Biochemist: This site on bacterial S-adenosylhomocysteine hydrolase mixes exposed hydrophobic side chains with charged ones. How does a 72-residue minibinder cover the greasy patches while leaving the charges with partners or water?

The target sequence is: MNIKKHYNTAFRAELINKINCIKSRVFSRDDLTKDHSNREQLRLNRALRTFIDEGIIIKIAHGLFAKAEPMTIPGRDTQPVLTEPFEAVATEALDKLGIKWELGSAIRDYNAGKTTQVPAVFSVRLKSRFRGSIHAEGRKLIFEGGINAR

The starting binder is: MNIYFEGAEVPLWAYQNAPKFSIPEQERHIEGMERAAANPRVSDTARKALEFLIHALKKHVAYEKKIRGQDQ

Computed backbone of the complex, before any changes:
């Protein structure tokens, strides 16, 4: 009983250290362990749920997470906020999933000087198939011209 | 828009909606947050939230300068 509780505390500390040492904005379960045993996967699942509840990570897509920080605004509940820009995190998630993409046409036109108005929405155009979603902080990555562009 | 002295709620909104603003507008939001964070009447909780959001929005502006270029 006590040995198992002590080991779980060390396991949490080990995972937090691994997460903090990850250089990329986005990480997966494979970045945290190569042990596919049912016992280890259950321990990892519990720890990840706890980290999400604590606001130190956000699940941004199936199997993908990003670092976050719990932020308390006076008069509001504590909420997780990404430590990196959502757009950078979301496009890096596409890269990690192997999904090819480019900036949406509005952003590209603005960058090329074809328009002077800042685009109202950050969007990307998918250049390969992706049926999932990428989301955090109540926002979703918008896919230009696709079924996921909502 | 730039109501920073009540707490971090408006600054959180400004950060989460940063893509809707030009880079100069986002830089003005940062300056307003910095002034609010320097105000001794702001609570410690609100100051910590402002400092986090200032850092986050500066990172966002740097990212946008990379992908959008300077205002044309």
């Amino acid at each position: 009983m006590n040995i198992k509780k002590h080991y779980n505390t060390a396991f949490r500390a080990e995972l937090i250290n691994k997460i903090n040492c990850i250089k990329s904005r986005v990480f997966s379960r494979d970045d945290l362990t190569k042990d596919h045993s049912n016992r280890e996967q259950l321990r990892l699942n519990r720890a990840l749920r706890t980290f999400i509840d604590e606001g130190i990570i956000i699940k941004i897509a199936h199997g993908l997470f990003a670092k976050a920080e719990p932020m308390t605004i006076p008069g509001r509940d504590t909420q997780p906020v990404l430590t990196e820009p959502f757009e950078a995190v979301a496009t890096e998630a596409l890269d990690k999933l192997g999904i090819k993409w480019e900036l949406g046409s509005a952003i590209r036109d603005y960058n090329a000087g074809k328009t002077t108005q800042v685009p109202a929405v950050f969007s990307v155009r998918l250049k390969s198939r992706f049926r999932g979603s990428i989301h955090a902080e109540g926002r979703k990555l918008i896919f230009e011209g696709g079924i996921n562009a909502r | 828009m730039n109501i920073y002295f009540e707490g971090a709620e408006v600054p959180l909104w400004a950060y989460q909606n940063a893509p809707k603003f030009s880079i100069p507008e986002q830089e003005r939001h940062i300056e307003g947050m910095e002034r609010a964070a320097a105000n001794p009447r702001v609570s410690d909780t609100a100051r910590k939230a402002l400092e986090f959001l200032i850092h986050a929005l500066k990172k966002h502006v740097a990212y946008e300068k990379k992908i959008r270029g300077q205002d044309q």

Structural biologist: Every structure and binding effect I describe is computed, with no measurement behind it. Binder helix 1 lies against target M71, I73, R76 and V81. Helix 3 runs from target P74 past E84 and P85 to F122, and the binder's tail reaches target Y110 and N111. Each step is compared with the parent sequence, the best design up to that point.

Biochemist: What do the binder mutations A46T and D71L do?

Structural biologist: They make a poorer predicted binder. A46 in helix 3 rests on target P74, while D71 in the tail has no stable partner. Branched threonine may fit less easily than alanine, but the variant cannot be placed reliably, and either mutation could be responsible.

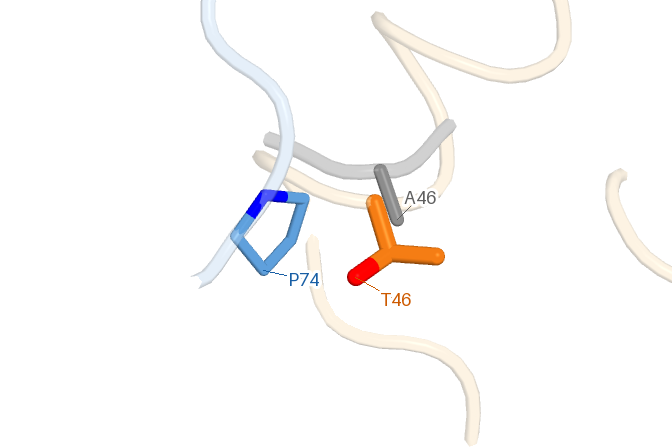
A46T overlaid on the parent pose near target P74, with the old side chain gray, the new one orange and target residues blue. Dashes in these pictures mark polar contacts in a single prediction; some don't hold up in repeat predictions, and the text doesn't count them.

Biochemist: And F52I with R68T?

Structural biologist: That is also a poorer predicted binder. F52 in helix 3 lies against target E69, M71 and V81, and R68 in the tail against target Y110. Both side chains shrink, and their new contacts are uncertain.

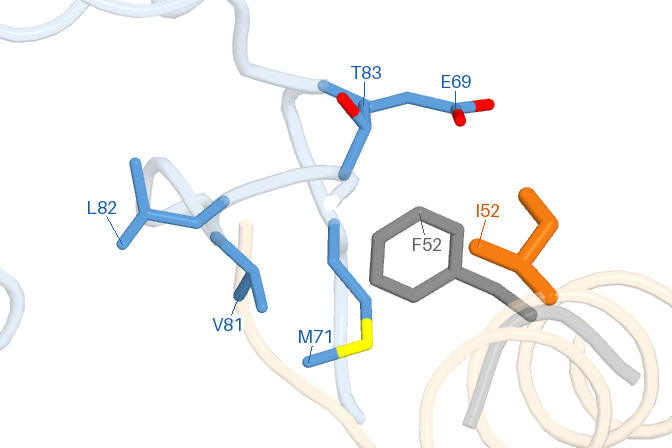
F52I overlaid on the parent pose near target E69, M71 and V81.

Biochemist: How about Y63L and Q72L?

Structural biologist: Predicted binding is poorer. Y63 in helix 3 covers target E87 and A88, and the binder's Q72 hydrogen-bonds to the backbone of target N111. Leucine offers neither a ring nor a polar tip, though no dependable pose shows which matters.

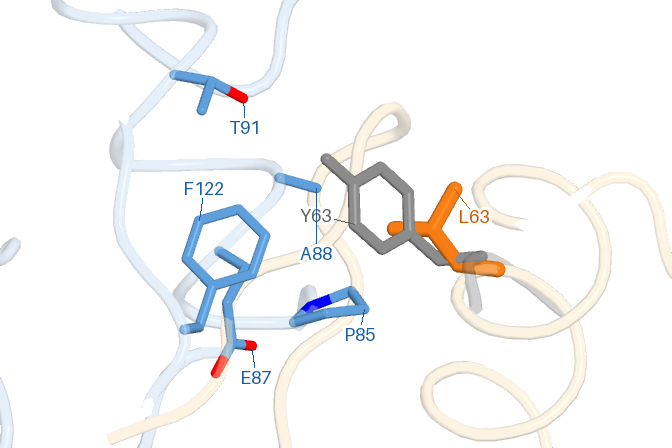
Y63L overlaid on the parent pose near target P85, E87 and A88.

Biochemist: What comes of H55R and G69T?

Structural biologist: A better predicted binder, which becomes the parent sequence. H55 in helix 3 has no lasting contact, whereas the longer, reliably charged arginine forms a salt bridge with target E69. The binder's G69 only grazes target N111, while threonine hydrogen-bonds to it through both backbone and side chain. Binder Q70 also gains packing and a hydrogen bond with target Y110. Either mutation could supply the gain.

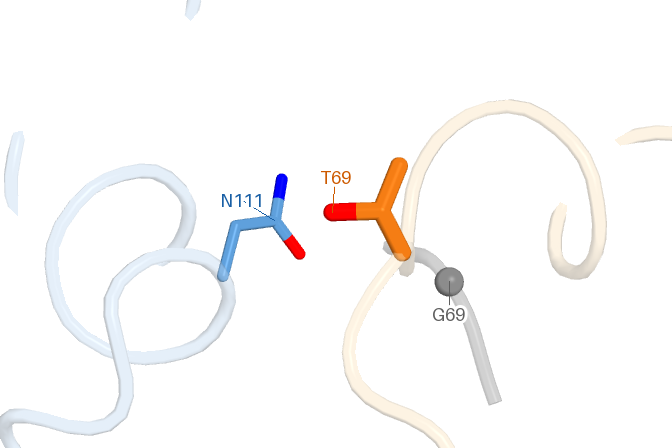
G69T beside target N111.

Biochemist: From there, what about F5D with T69G?

Structural biologist: The variant is a far poorer predicted binder, with no trustworthy pose. F5 in helix 1 covers target I73 and P74, a greasy surface that probably suits aspartate badly. T69G also removes the hydroxyl that bonds to target N111.

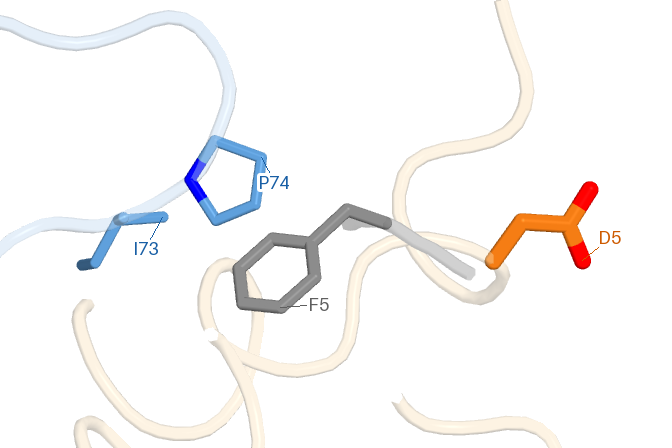
F5D overlaid on the parent pose near target I73 and P74.

Biochemist: And if F5D comes with F52I?

Structural biologist: Again predicted binding is far poorer. The rings lying on target I73 and P74 and on target M71 and V81 both go, and the new arrangement is unresolved. F5D is common to both steps, but neither isolates it.

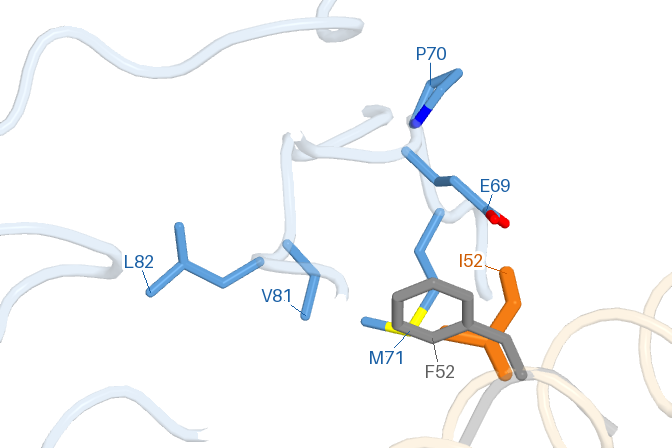
F52I overlaid on the parent pose near target P70, M71 and V81.

Biochemist: How do F52I and R68T fare on this parent sequence?

Structural biologist: They give a much poorer predicted binder. Packing at target M71 and Y110 is altered at once, and without a credible pose I cannot divide the blame.

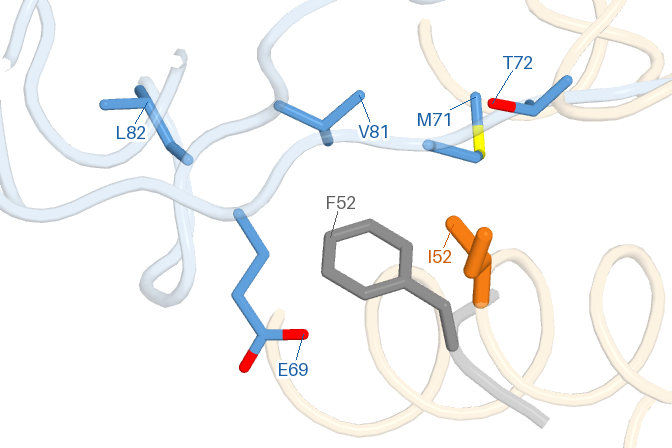
F52I overlaid on the parent pose near target M71, T72 and V81.

Biochemist: What about L12V with T69L?

Structural biologist: Predicted binding is far poorer. L12 in helix 1 reaches target M71 and I73, and valine is shorter and less comfortable in a helix. T69L gives up the side-chain hydrogen bond to target N111. Either might hurt, but the new contacts are unknown.

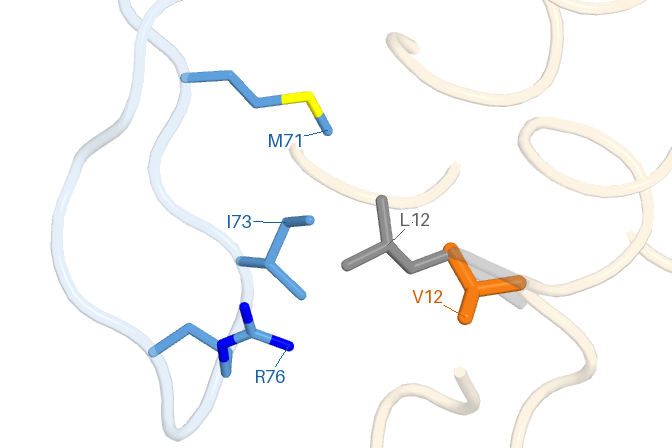
L12V near target M71, I73 and R76.

Biochemist: And A49G with F52I?

Structural biologist: This too is a far poorer predicted binder, and it cannot be positioned confidently. A49 only brushes target M71 and T72, but glycine could loosen helix 3 one turn from position 52, where the side chain on target M71 also changes.

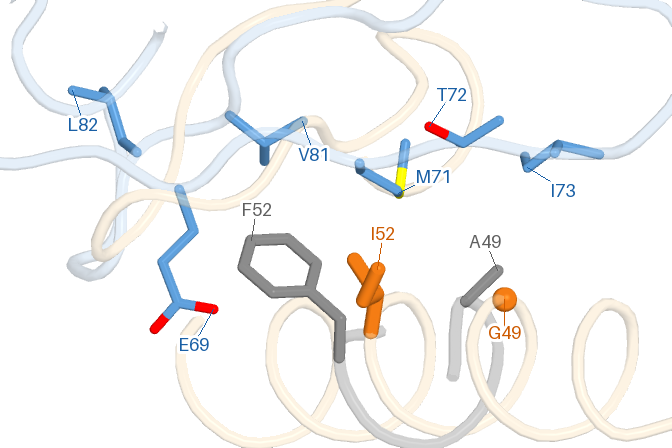
A49G and F52I overlaid on the parent pose near target M71, T72 and V81.

Biochemist: What does R68T do alone?

Structural biologist: It makes a far poorer predicted binder. Arginine's long side chain lies against target Y110, and this parent sequence may depend on that reach, although threonine's placement is too uncertain to say.

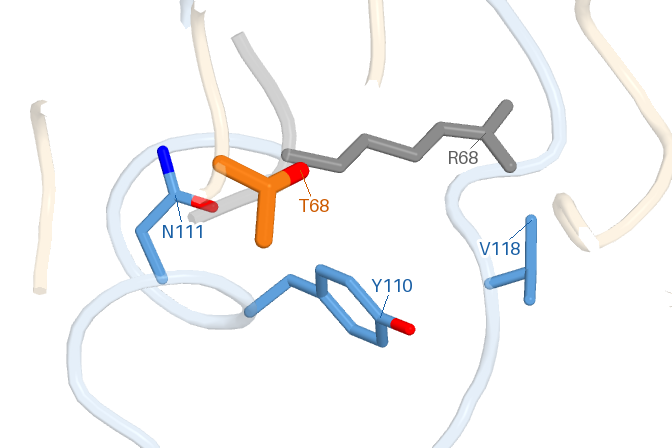
R68T overlaid on the parent pose near target Y110, N111 and V118.

Biochemist: And Q72L alone?

Structural biologist: Predicted binding is about the same, so the parent sequence stays. Neither residue holds on to the target here, which probably explains the tolerance. Elsewhere, binder E9 adds packing against target R76.

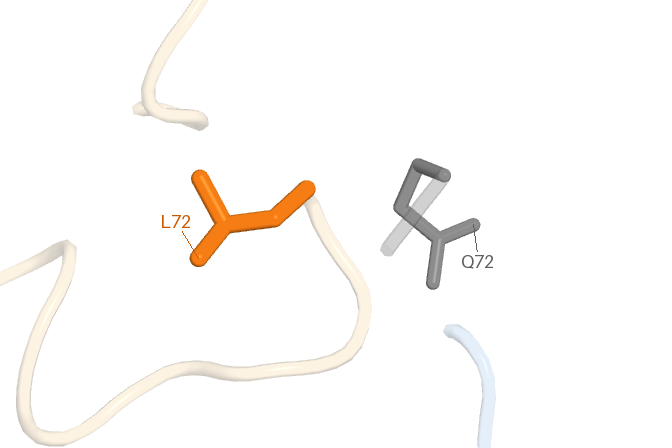
Q72L, with the old binder overlaid on the new pose and no target residue near enough to draw.

Biochemist: What happens with I3V and K59H?

Structural biologist: The result is a much poorer predicted binder, with no reliable placement. I3 in helix 1 touches target I73 and R76. K59 in helix 3 engages three target residues: it hydrogen-bonds to the T83 backbone, pairs with E84 and lies along P85. Histidine, shorter and mostly neutral, seems unlikely to do all that, though I3V may contribute.

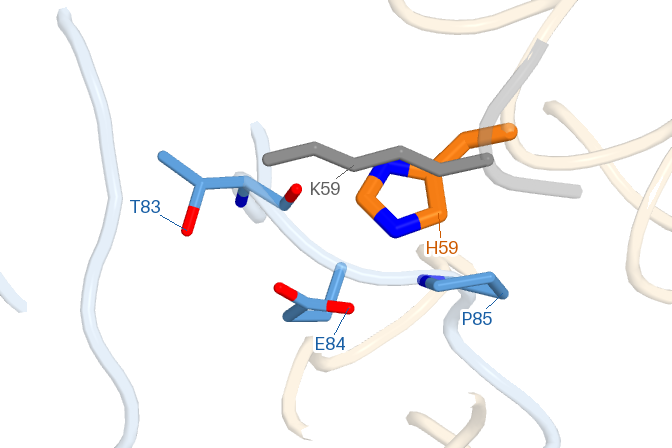
K59H overlaid on the parent pose near target T83, E84 and P85.

Biochemist: How about P11G together with R68T?

Structural biologist: That is a better predicted binder, and both mutations enter the parent sequence. T68 rests against target Y110 as arginine does, while neither proline nor glycine at binder position 11 has a steady contact. Since R68T alone fares badly, P11G makes the difference. The contacts don't explain why; perhaps removing proline lets helix 1 settle differently.

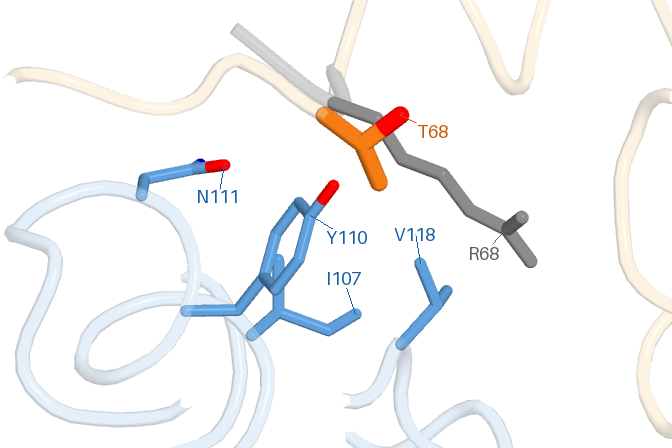
R68T near target I107, Y110 and N111.

Biochemist: What do P19V and Y63I do?

Structural biologist: Predicted binding becomes far poorer. In helix 1, P19 skims target E87 and nearby loops, and valine packs against target E87 and F122. But Y63 covers target P85, E87 and A88, whereas isoleucine merely grazes target R25 and E84. The binder shifts, its K59 loses target T83 and P85, and its I67 loses the hydrogen bond to target N111. The broad ring may help seat helix 3.

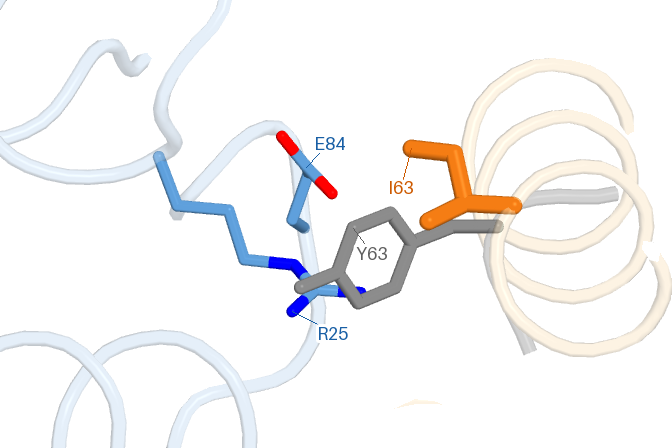
Y63I near target R25 and E84, with the old binder overlaid on the new pose.

Biochemist: And F52I by itself?

Structural biologist: It gives a far better predicted binder and is carried forward. Isoleucine meets the same target residues as phenylalanine, E69, M71 and V81, and binder E9 gains contact with target I73. The compact side chain may fit more snugly, but only in a suitable setting: without P11G, this very sequence is one of the much poorer predicted binders.

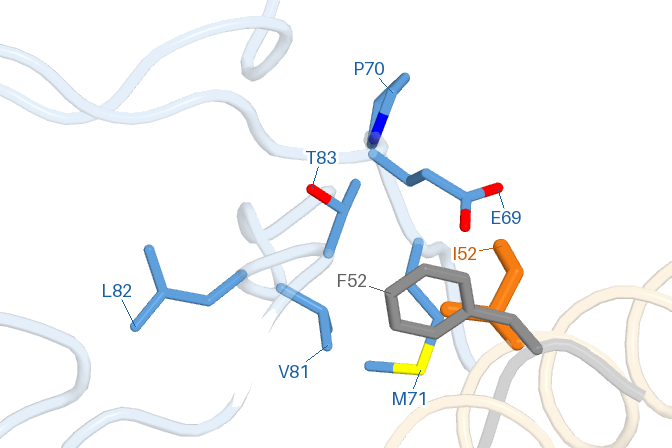
F52I near target E69, M71 and V81.

Biochemist: What about E9L with T69V?

Structural biologist: Predicted binding is essentially unchanged, and neither is kept. L9 in helix 1 loses the salt bridge to target R76 but packs against it and target I73. V69 keeps the backbone hydrogen bond to target N111 and adds packing there. Nonpolar contact may offset the lost charge pair.

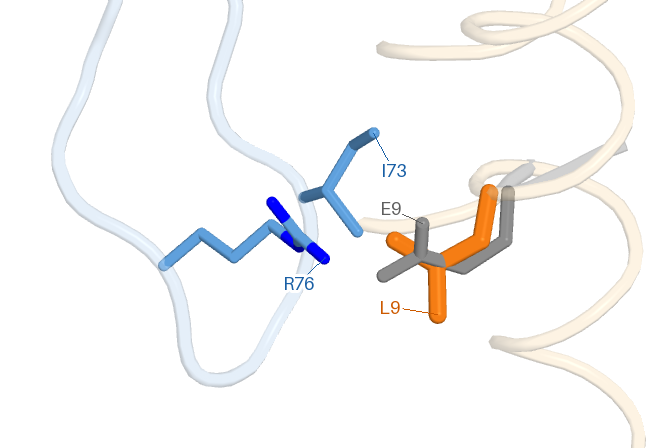
E9L near target I73 and R76.

Biochemist: And E9D with A49S?

Structural biologist: That pair makes a far poorer predicted binder. D9 loses glutamate's contacts with target I73 and R76, S49 loses alanine's contact with target M71, and the binder moves. Aspartate may be too short and serine too polar, but their effects are not separated.

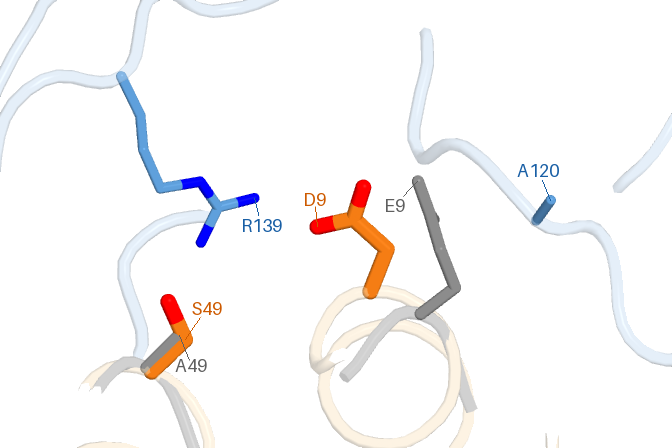
E9D and A49S with target A120 and R139, the old binder overlaid on the new pose.

Biochemist: What does T69G do alone?

Structural biologist: It yields a comparable predicted binder, and the parent sequence keeps threonine. Glycine loses the backbone hydrogen bond to target N111, so that bond seems dispensable here. This casts suspicion on F5D in their earlier pairing, although the background differs.

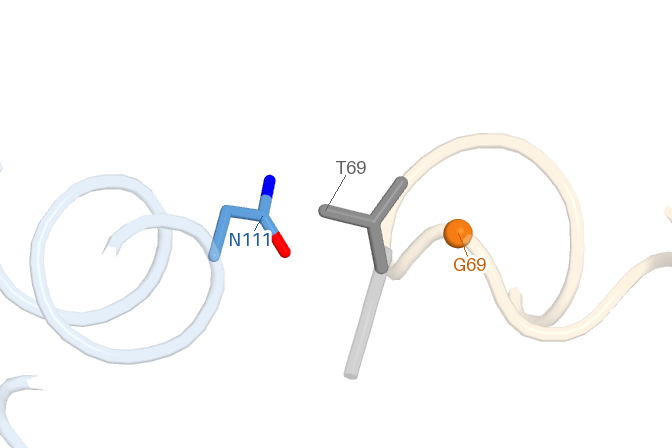
T69G beside target N111.

Biochemist: How do Y4G and A8S fare?

Structural biologist: They make a much poorer predicted binder, whose pose is unresolved. Y4 has no stable target contact, but glycine could destabilize helix 1. A8 sits against target I73, where a hydroxyl may be unwelcome.

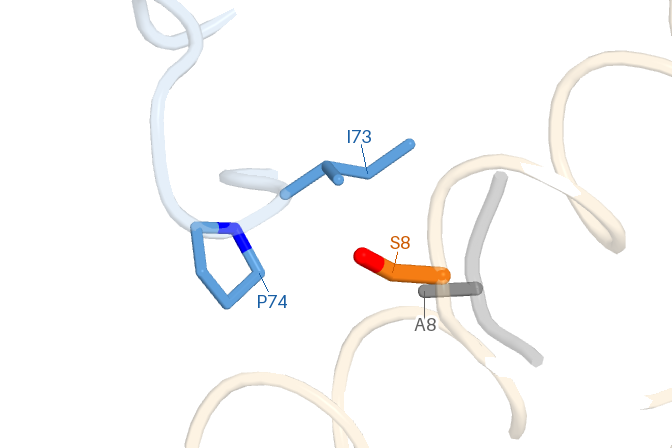
A8S overlaid on the parent pose near target I73 and P74.

Biochemist: Which design comes out best overall?

Structural biologist: The one carrying P11G, F52I, H55R, R68T and G69T. It is a far better predicted binder than the start, with a confidently modelled interface.

Its sequence is: MNIYFEGAEVGLWAYQNAPKFSIPEQERHIEGMERAAANPRVSDTARKALEILIRALKKHVAYEKKITTQDQ

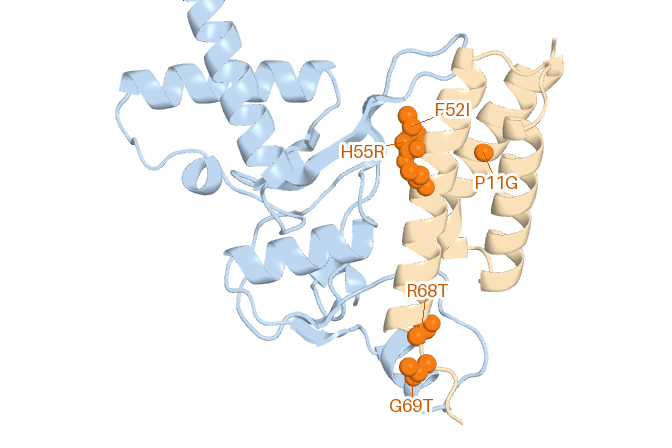
The whole final complex, with the target pale blue, the binder pale orange and side chains that differ from the start as orange spheres.

Biochemist: So what does this target want from a binder?

Structural biologist: The predictions favor nonpolar cover for target M71, I73, P74 and V81, supplied by binder A8, L12, Y15, A46, A49, I52 and L53. Around that patch they favor long side chains: binder R55 for target E69, K59 for target E84, and glutamate at position 9 for target R76, though leucine there is tolerated alongside T69V. Farther along, binder Y63 lays a ring over target P85, E87 and A88, I67 meets target F122 and N111, and T68 and Q70 rest on target Y110. Binder positions 69 and 72 can be forgiving.

The predictions disfavor variants that put polar groups on the hydrophobic patch, shorten the salt-bridging side chains or remove the ring at binder position 63, although that evidence comes from paired mutations. Context matters as well: binder I52 and T68 are favored only in designs where glycine replaces the proline at position 11.